Designing an antibody Fv against lactoylglutathione lyase

The target is lactoylglutathione lyase from the pseudomallei group of bacteria, an enzyme that helps detoxify methylglyoxal. The site is a stretch of strand with a mix of charged, polar and hydrophobic side chains, bordered by helices and loops.

The target sequence, which may be one domain of the protein: MRLLHTMLRVGDLDRSIKFYTELLGMKLLRRQDYPDGKFTLAFVGYGDERDHTVIELTHNWDTKSYELGTGFGHLALEVEDAYKACEQIKAQGGKVTREAGPMKHGTTVIAFVEDPDGYKIEFIQRNAH

The starting antibody Fv: VH: QVQLVQSGAEVKKPGASVKVSCKASGYTFLESKINWVRQAPGQGLEWMGDIFIELGMTQYDKKFQGRVTMTRDTSISTAYMELSRLRSDDTAVYYCARDEFSRRLAEGMDVWGQGTTVTVSS VL: DIQMTQSPSFLSASVGDRVTITCRASQGVSPLLAWYQQKPEKAPKRLIYAADELQSGVPSRFSGSGSGTEFTLTISSLQPEDFATYYCQQYYKAPFTFGQGTKLEIK

Binder residues carry H: for the heavy chain or L: for the light chain, and residues without a prefix belong to the target. Numbering runs sequentially along each chain instead of following an antibody scheme. All structures and outcomes here come from computation, not from measurement.

The strand runs from K27 to Y34. Around it lie helical residues, including D14, I17, P35 and D36, and the loop residues L4, D48, E49 and R50. In the starting model, CDR-H3 lies along the middle of the strand, CDR-H2 meets Y34, and the light chain covers K27, L28 and R31. Each trial is compared with the parent sequence, meaning the best design so far.

Trial 1. H:M57S+H:L105I gives a poorer predicted binder. In the parent sequence, H:M57 of CDR-H2 rests against Y34, and H:L105 of CDR-H3 against L29. Serine offers much less hydrophobic surface, while isoleucine branches closer to the backbone than leucine. Either could spoil the fit, but the variant cannot be placed reliably on the target. Neither change is kept.

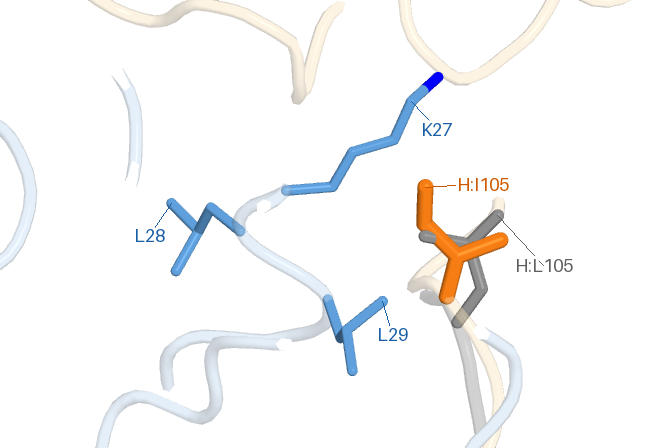
H:L105I beside K27, L28 and L29, with the old side chain in gray, the new one in orange and target residues in blue. Dashes in these pictures mark polar contacts in a single prediction; the text counts only contacts that most of the models share.

Trial 2. With H:F52A, predicted affinity decreases. This CDR-H2 phenylalanine lies against Y34, and alanine leaves only a methyl group in its place. The variant's position is uncertain, but the result suggests that this spot needs some hydrophobic bulk. Phenylalanine stays.

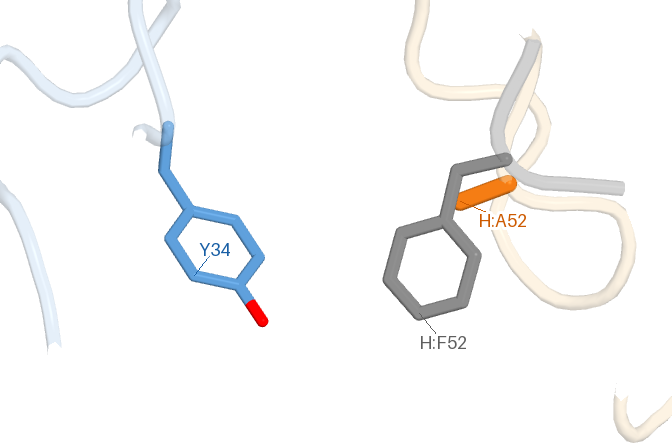
H:F52A next to the target's Y34.

Trial 3. The CDR-H3 variant H:R104M+H:A106S is predicted to bind more weakly and is dropped. H:R104 sits near the similarly charged R50, while H:A106 touches R30 and shares a backbone-to-backbone hydrogen bond with L29. Methionine should relieve the repulsion, but serine may fit badly so close to the strand. With no dependable model of the complex, neither change can be singled out.

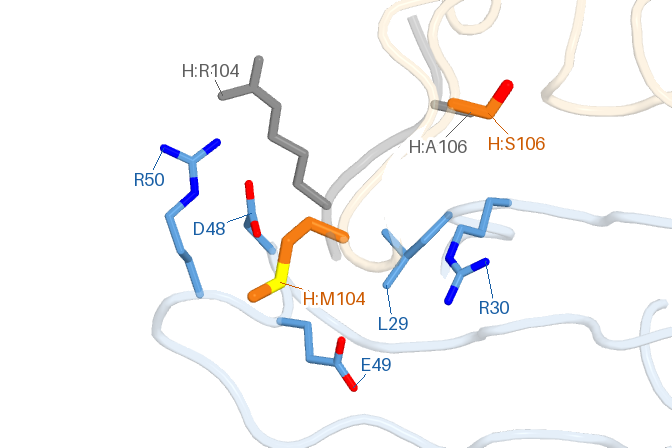
H:R104M+H:A106S with L29, R30, D48, E49 and R50.

Trial 4. Predicted affinity decreases sharply with H:R103M+L:Y92N, and both changes are discarded. H:R103 in CDR-H3 only grazes L4, R30, E49 and R50. By contrast, L:Y92 in CDR-L3 nestles against I17, L28 and R31, with a hydrogen bond to D14 and a backbone hydrogen bond to R31. Losing that ring is the likelier cause, though the changes come together and the variant has no reliable placement.

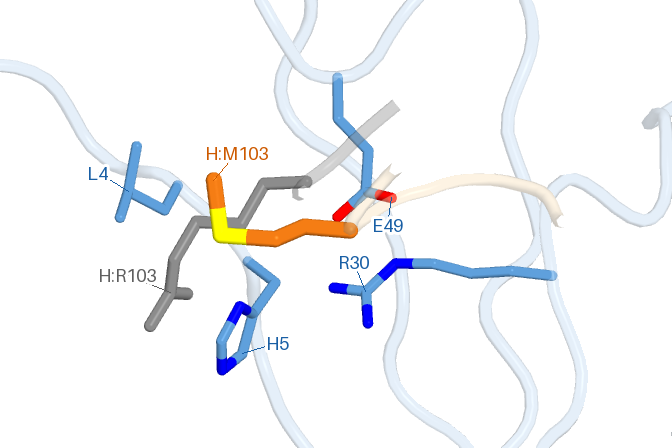
H:R103M laid onto the parent's pose, near target residues L4, H5, R30 and E49.

Trial 5. With H:L105T, the modelled interface improves. Threonine preserves the leucine's contact with L29 and adds a hydrogen bond to E49. A small side chain with both a methyl and a hydroxyl plausibly suits this border between a hydrophobic residue and an acidic loop. This variant becomes the parent sequence.

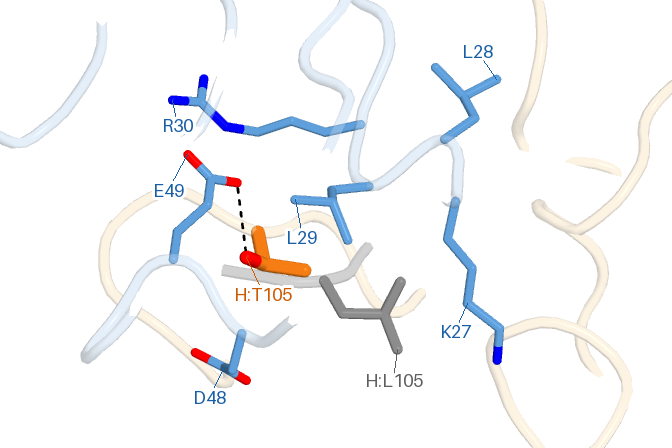
H:L105T with the strand from K27 to R30 and loop residues D48 and E49.

Trial 6. H:F52I+L:S30Y yields a better predicted binder, and both changes carry forward. H:F52 by now only skims Y34, whereas isoleucine settles against Q32. In CDR-L1, L:S30 brushes L28, and tyrosine lightly touches K27 as well. Elsewhere, H:L55 gains contact with Y34 and H:R103 with L4. The credit cannot be divided, but heavy position 52 evidently can do without an aromatic ring.

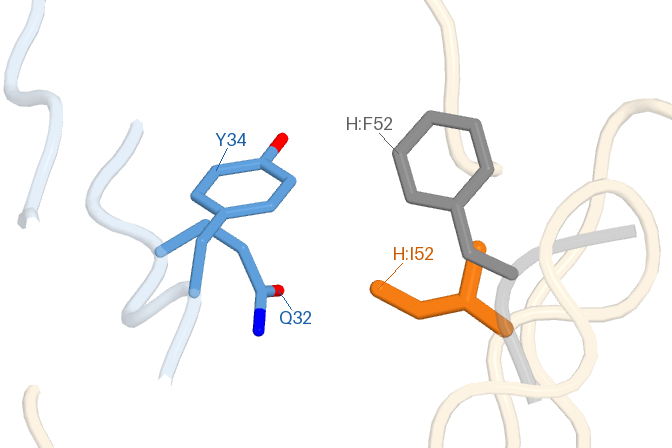
H:F52I alongside Q32 and Y34.

Trial 7. The modelled interface deteriorates with H:F101R+L:Y30H. The ring of H:F101 in CDR-H3 lies against Q32 and Y34, while arginine only just reaches Q32. Histidine keeps a faint contact with L28 but none with K27. H:R104 gains a backbone hydrogen bond to R30, and H:R103 leaves L4. Lost aromatic packing is a plausible cause, though it is not isolated. The parent sequence stands.

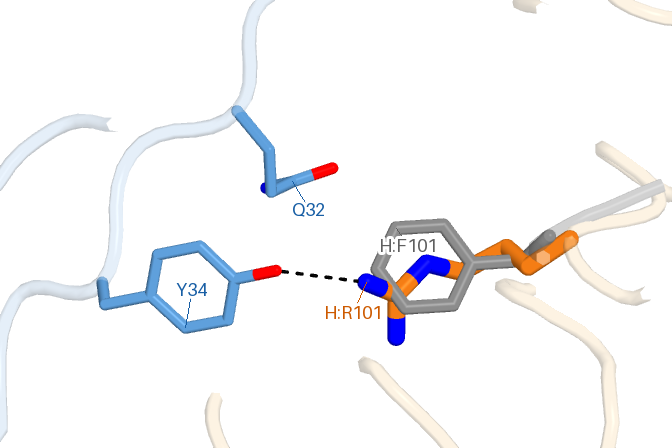
H:F101R with Q32 and Y34.

Trial 8. H:M57V+H:T105V is predicted to bind more weakly and is set aside. Methionine spans Y34 and P35, but the shorter valine meets the acidic D36 instead. At heavy position 105, valine lacks the hydroxyl and scarcely reaches L29. H:R103 also ends up near the positive R30. Looser packing at either changed position could contribute.

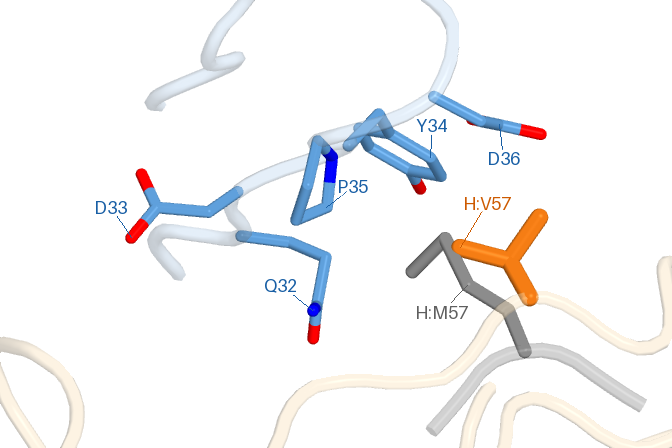
H:M57V beside the target segment from Q32 to D36.

Trial 9. L:F96Y leaves predicted affinity essentially unchanged. This CDR-L3 phenylalanine has no consistent contact with the target, and tyrosine merely brushes Q32. H:Q59 picks up P35 while H:R103 loses L4. The added hydroxyl seems to have little to do here, and the change is not adopted.

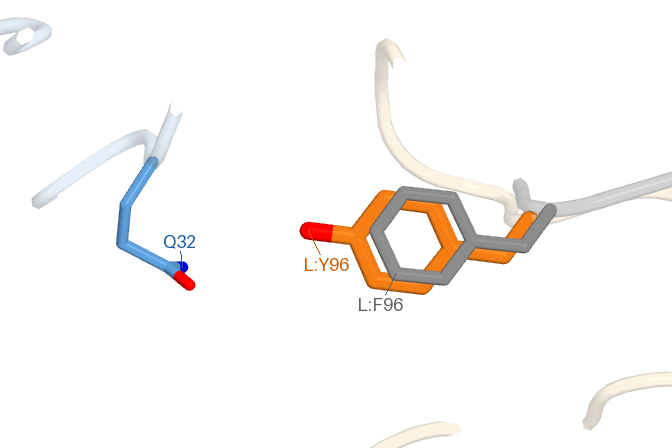
L:F96Y near the target's Q32.

Trial 10. L:K93D makes a poorer predicted binder. The CDR-L3 lysine lies against R31 despite their shared positive charge. Aspartate keeps that contact and forms a salt bridge with R31, but it also sits close to the negative D33. The new repulsion may outweigh the bridge, a reminder to check every neighbour before reversing a charge. Lysine remains.

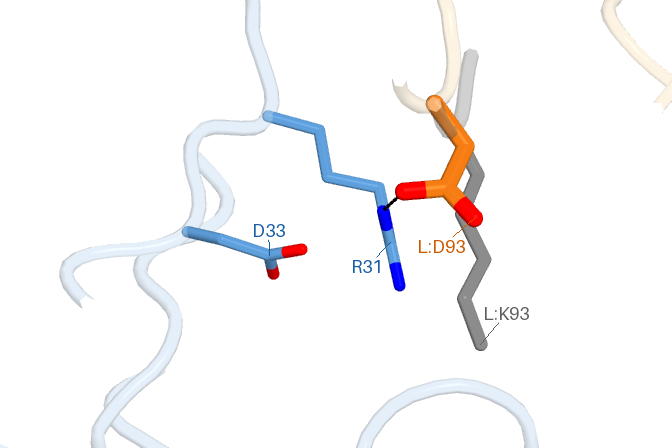
L:K93D with R31 and D33.

Trial 11. With L:Y30F, predicted affinity holds about level. Tyrosine makes glancing contact with K27 and L28, and phenylalanine with L28 alone. The hydroxyl appears to contribute little in this setting. The parent sequence keeps its tyrosine.

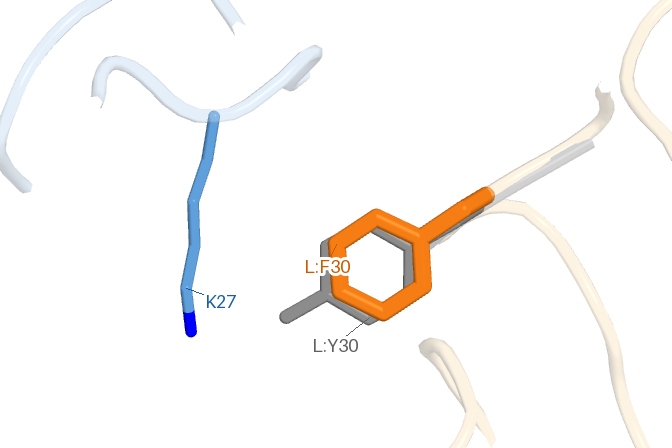
L:Y30F next to K27.

Trial 12. Predicted affinity decreases with H:F101V+H:T105V, so neither is retained. H:V101 loses the ring's contacts with Q32 and Y34, and H:V105 again hardly meets L29. H:R103 also parts from L4. In the light chain, L:Y92 gains packing against D14 and L:K93 a salt bridge to it, apparently too little to offset the looser CDR-H3.

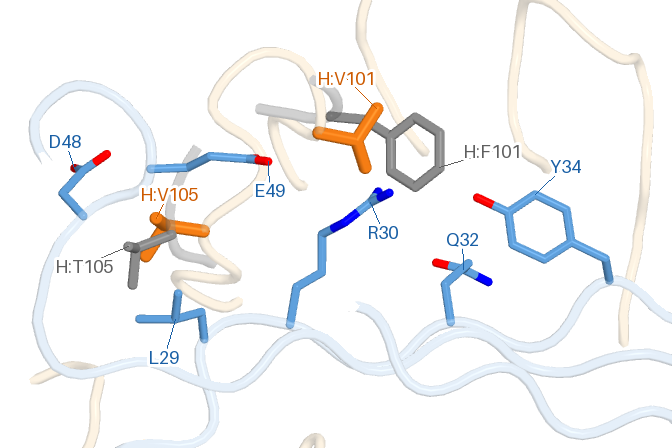
H:F101V+H:T105V with L29, R30, Q32, Y34, D48 and E49.

Trial 13. H:F101V+L:Y92W is a far poorer predicted binder and is rejected. It removes the ring that meets Q32 and Y34, along with the tyrosine that hydrogen-bonds to D14 and contacts I17, L28 and R31. No trustworthy arrangement of the complex emerges. Tryptophan is bulkier and lacks the hydroxyl, so it may fit poorly. Both replacements of L:Y92 accompany large predicted losses, although neither is tested alone.

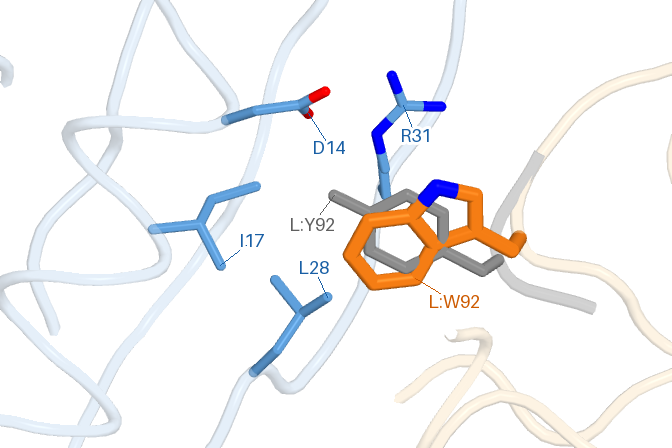
L:Y92W among D14, I17, L28 and R31.

Trial 14. With H:T105R+L:K93Y, the modelled interface deteriorates. Arginine still contacts L29 but brings a positive charge close to K27. The tyrosine looks more comfortable, staying against R31 without repulsion and hydrogen-bonding to D14. The charge beside K27 is therefore the more likely problem, though the pair cannot prove it. Both changes are dropped.

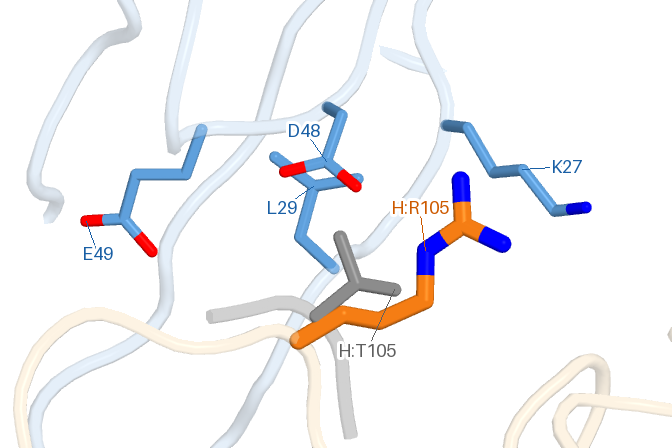
H:T105R with K27, L29, D48 and E49.

Trial 15. L:P31S is predicted to bind more tightly and becomes the parent sequence. The CDR-L1 proline rests on L28, whereas serine has no lasting target contact, so the local contacts do not explain the gain. Elsewhere, L:Y30 now lies against I17, and H:E107 forms a salt bridge with R50 while also approaching the negative D48. Releasing proline's backbone constraint may let the Fv settle differently.

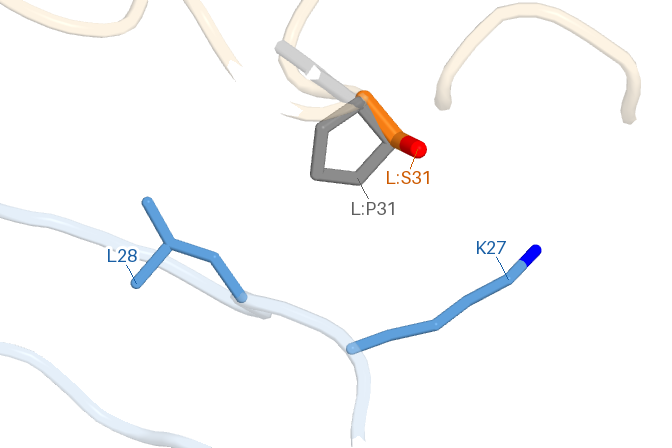
L:P31S beside K27 and L28.

Trial 16. H:L55R+H:R103L makes little difference to predicted affinity. In CDR-H2, arginine retains the leucine's contact with Y34 and adds a salt bridge to D36. H:R103 has no stable target contact at this point, and leucine there only skims R30 and E49. L:L32 loses contact with R30. The effects may be small or may cancel, and the parent sequence stays as it is.

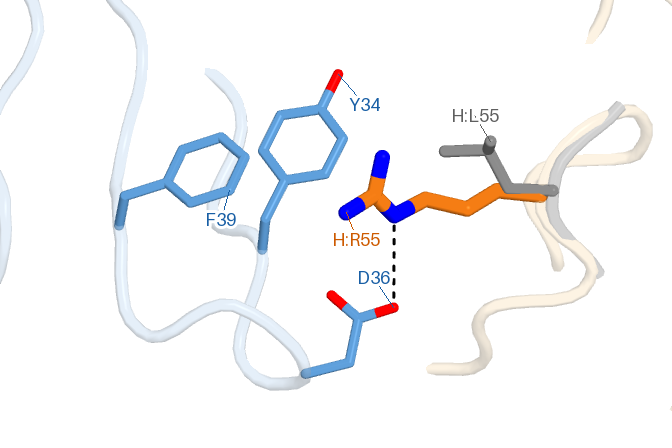
H:L55R with Y34, D36 and F39.

Trial 17. Predicted affinity increases with H:Q59I+L:D52Y, and both are kept. In CDR-H2, a glutamine that grazes Q32 and D33 gives way to an isoleucine seated against P35. In CDR-L2, aspartate's salt bridge to K27 is replaced by a tyrosine that lies along the lysine and hydrogen-bonds to it. L:L32 loses contact with R30, and L:Y92 its backbone hydrogen bond to R31. Added packing may outweigh these losses, but either change could be responsible.

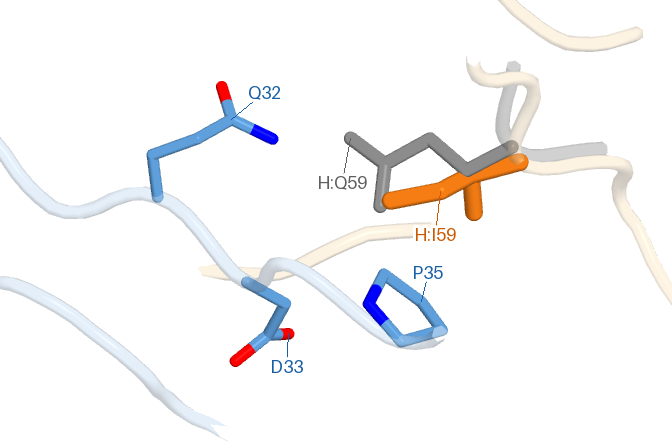
H:Q59I near Q32, D33 and P35.

The best design is the trial 17 variant, a far better predicted binder than the start, with a confidently modelled interface. It carries H:F52I+H:Q59I+H:L105T+L:S30Y+L:P31S+L:D52Y.

Its sequence: VH: QVQLVQSGAEVKKPGASVKVSCKASGYTFLESKINWVRQAPGQGLEWMGDIIIELGMTIYDKKFQGRVTMTRDTSISTAYMELSRLRSDDTAVYYCARDEFSRRTAEGMDVWGQGTTVTVSS VL: DIQMTQSPSFLSASVGDRVTITCRASQGVYSLLAWYQQKPEKAPKRLIYAAYELQSGVPSRFSGSGSGTEFTLTISSLQPEDFATYYCQQYYKAPFTFGQGTKLEIK

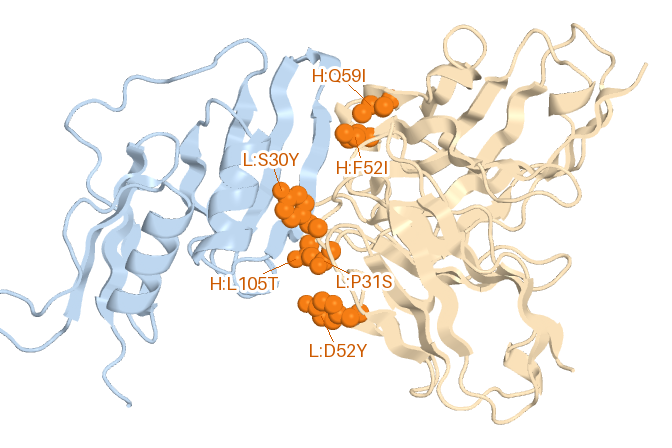
The whole final complex, with the target in pale blue, the binder in pale orange and side chains that differ from the start as orange spheres.

What does this target want from a binder? Around Q32, Y34 and P35, the predictions favor substantial hydrophobic side chains: the ring of H:F101 together with H:I52, H:L55, H:M57 and H:I59. H:K33 adds a hydrogen bond to Q32. At the middle of the strand they favor compact residues, with H:T105 meeting L29 and E49 and H:A106 pairing with the backbone of L29. Nearby, the acidic H:E107 bridges to R50.

On the light chain, the predictions favor tyrosines. L:Y92 covers L28 and R31, L:Y52 engages K27, and L:Y30 ends up against I17, T21 and L28 with a hydrogen bond to D14. Serine is preferred to proline at light position 31.

The predictions argue against trimming heavy position 52 to alanine or placing aspartate at light position 93. From paired changes, they also caution against replacing L:Y92 or H:F101, shortening H:M57, and bringing a positive charge near K27. A new salt bridge does not by itself ensure higher predicted affinity on this mixed surface, where the models tend to favor close packing supported by hydrogen bonds.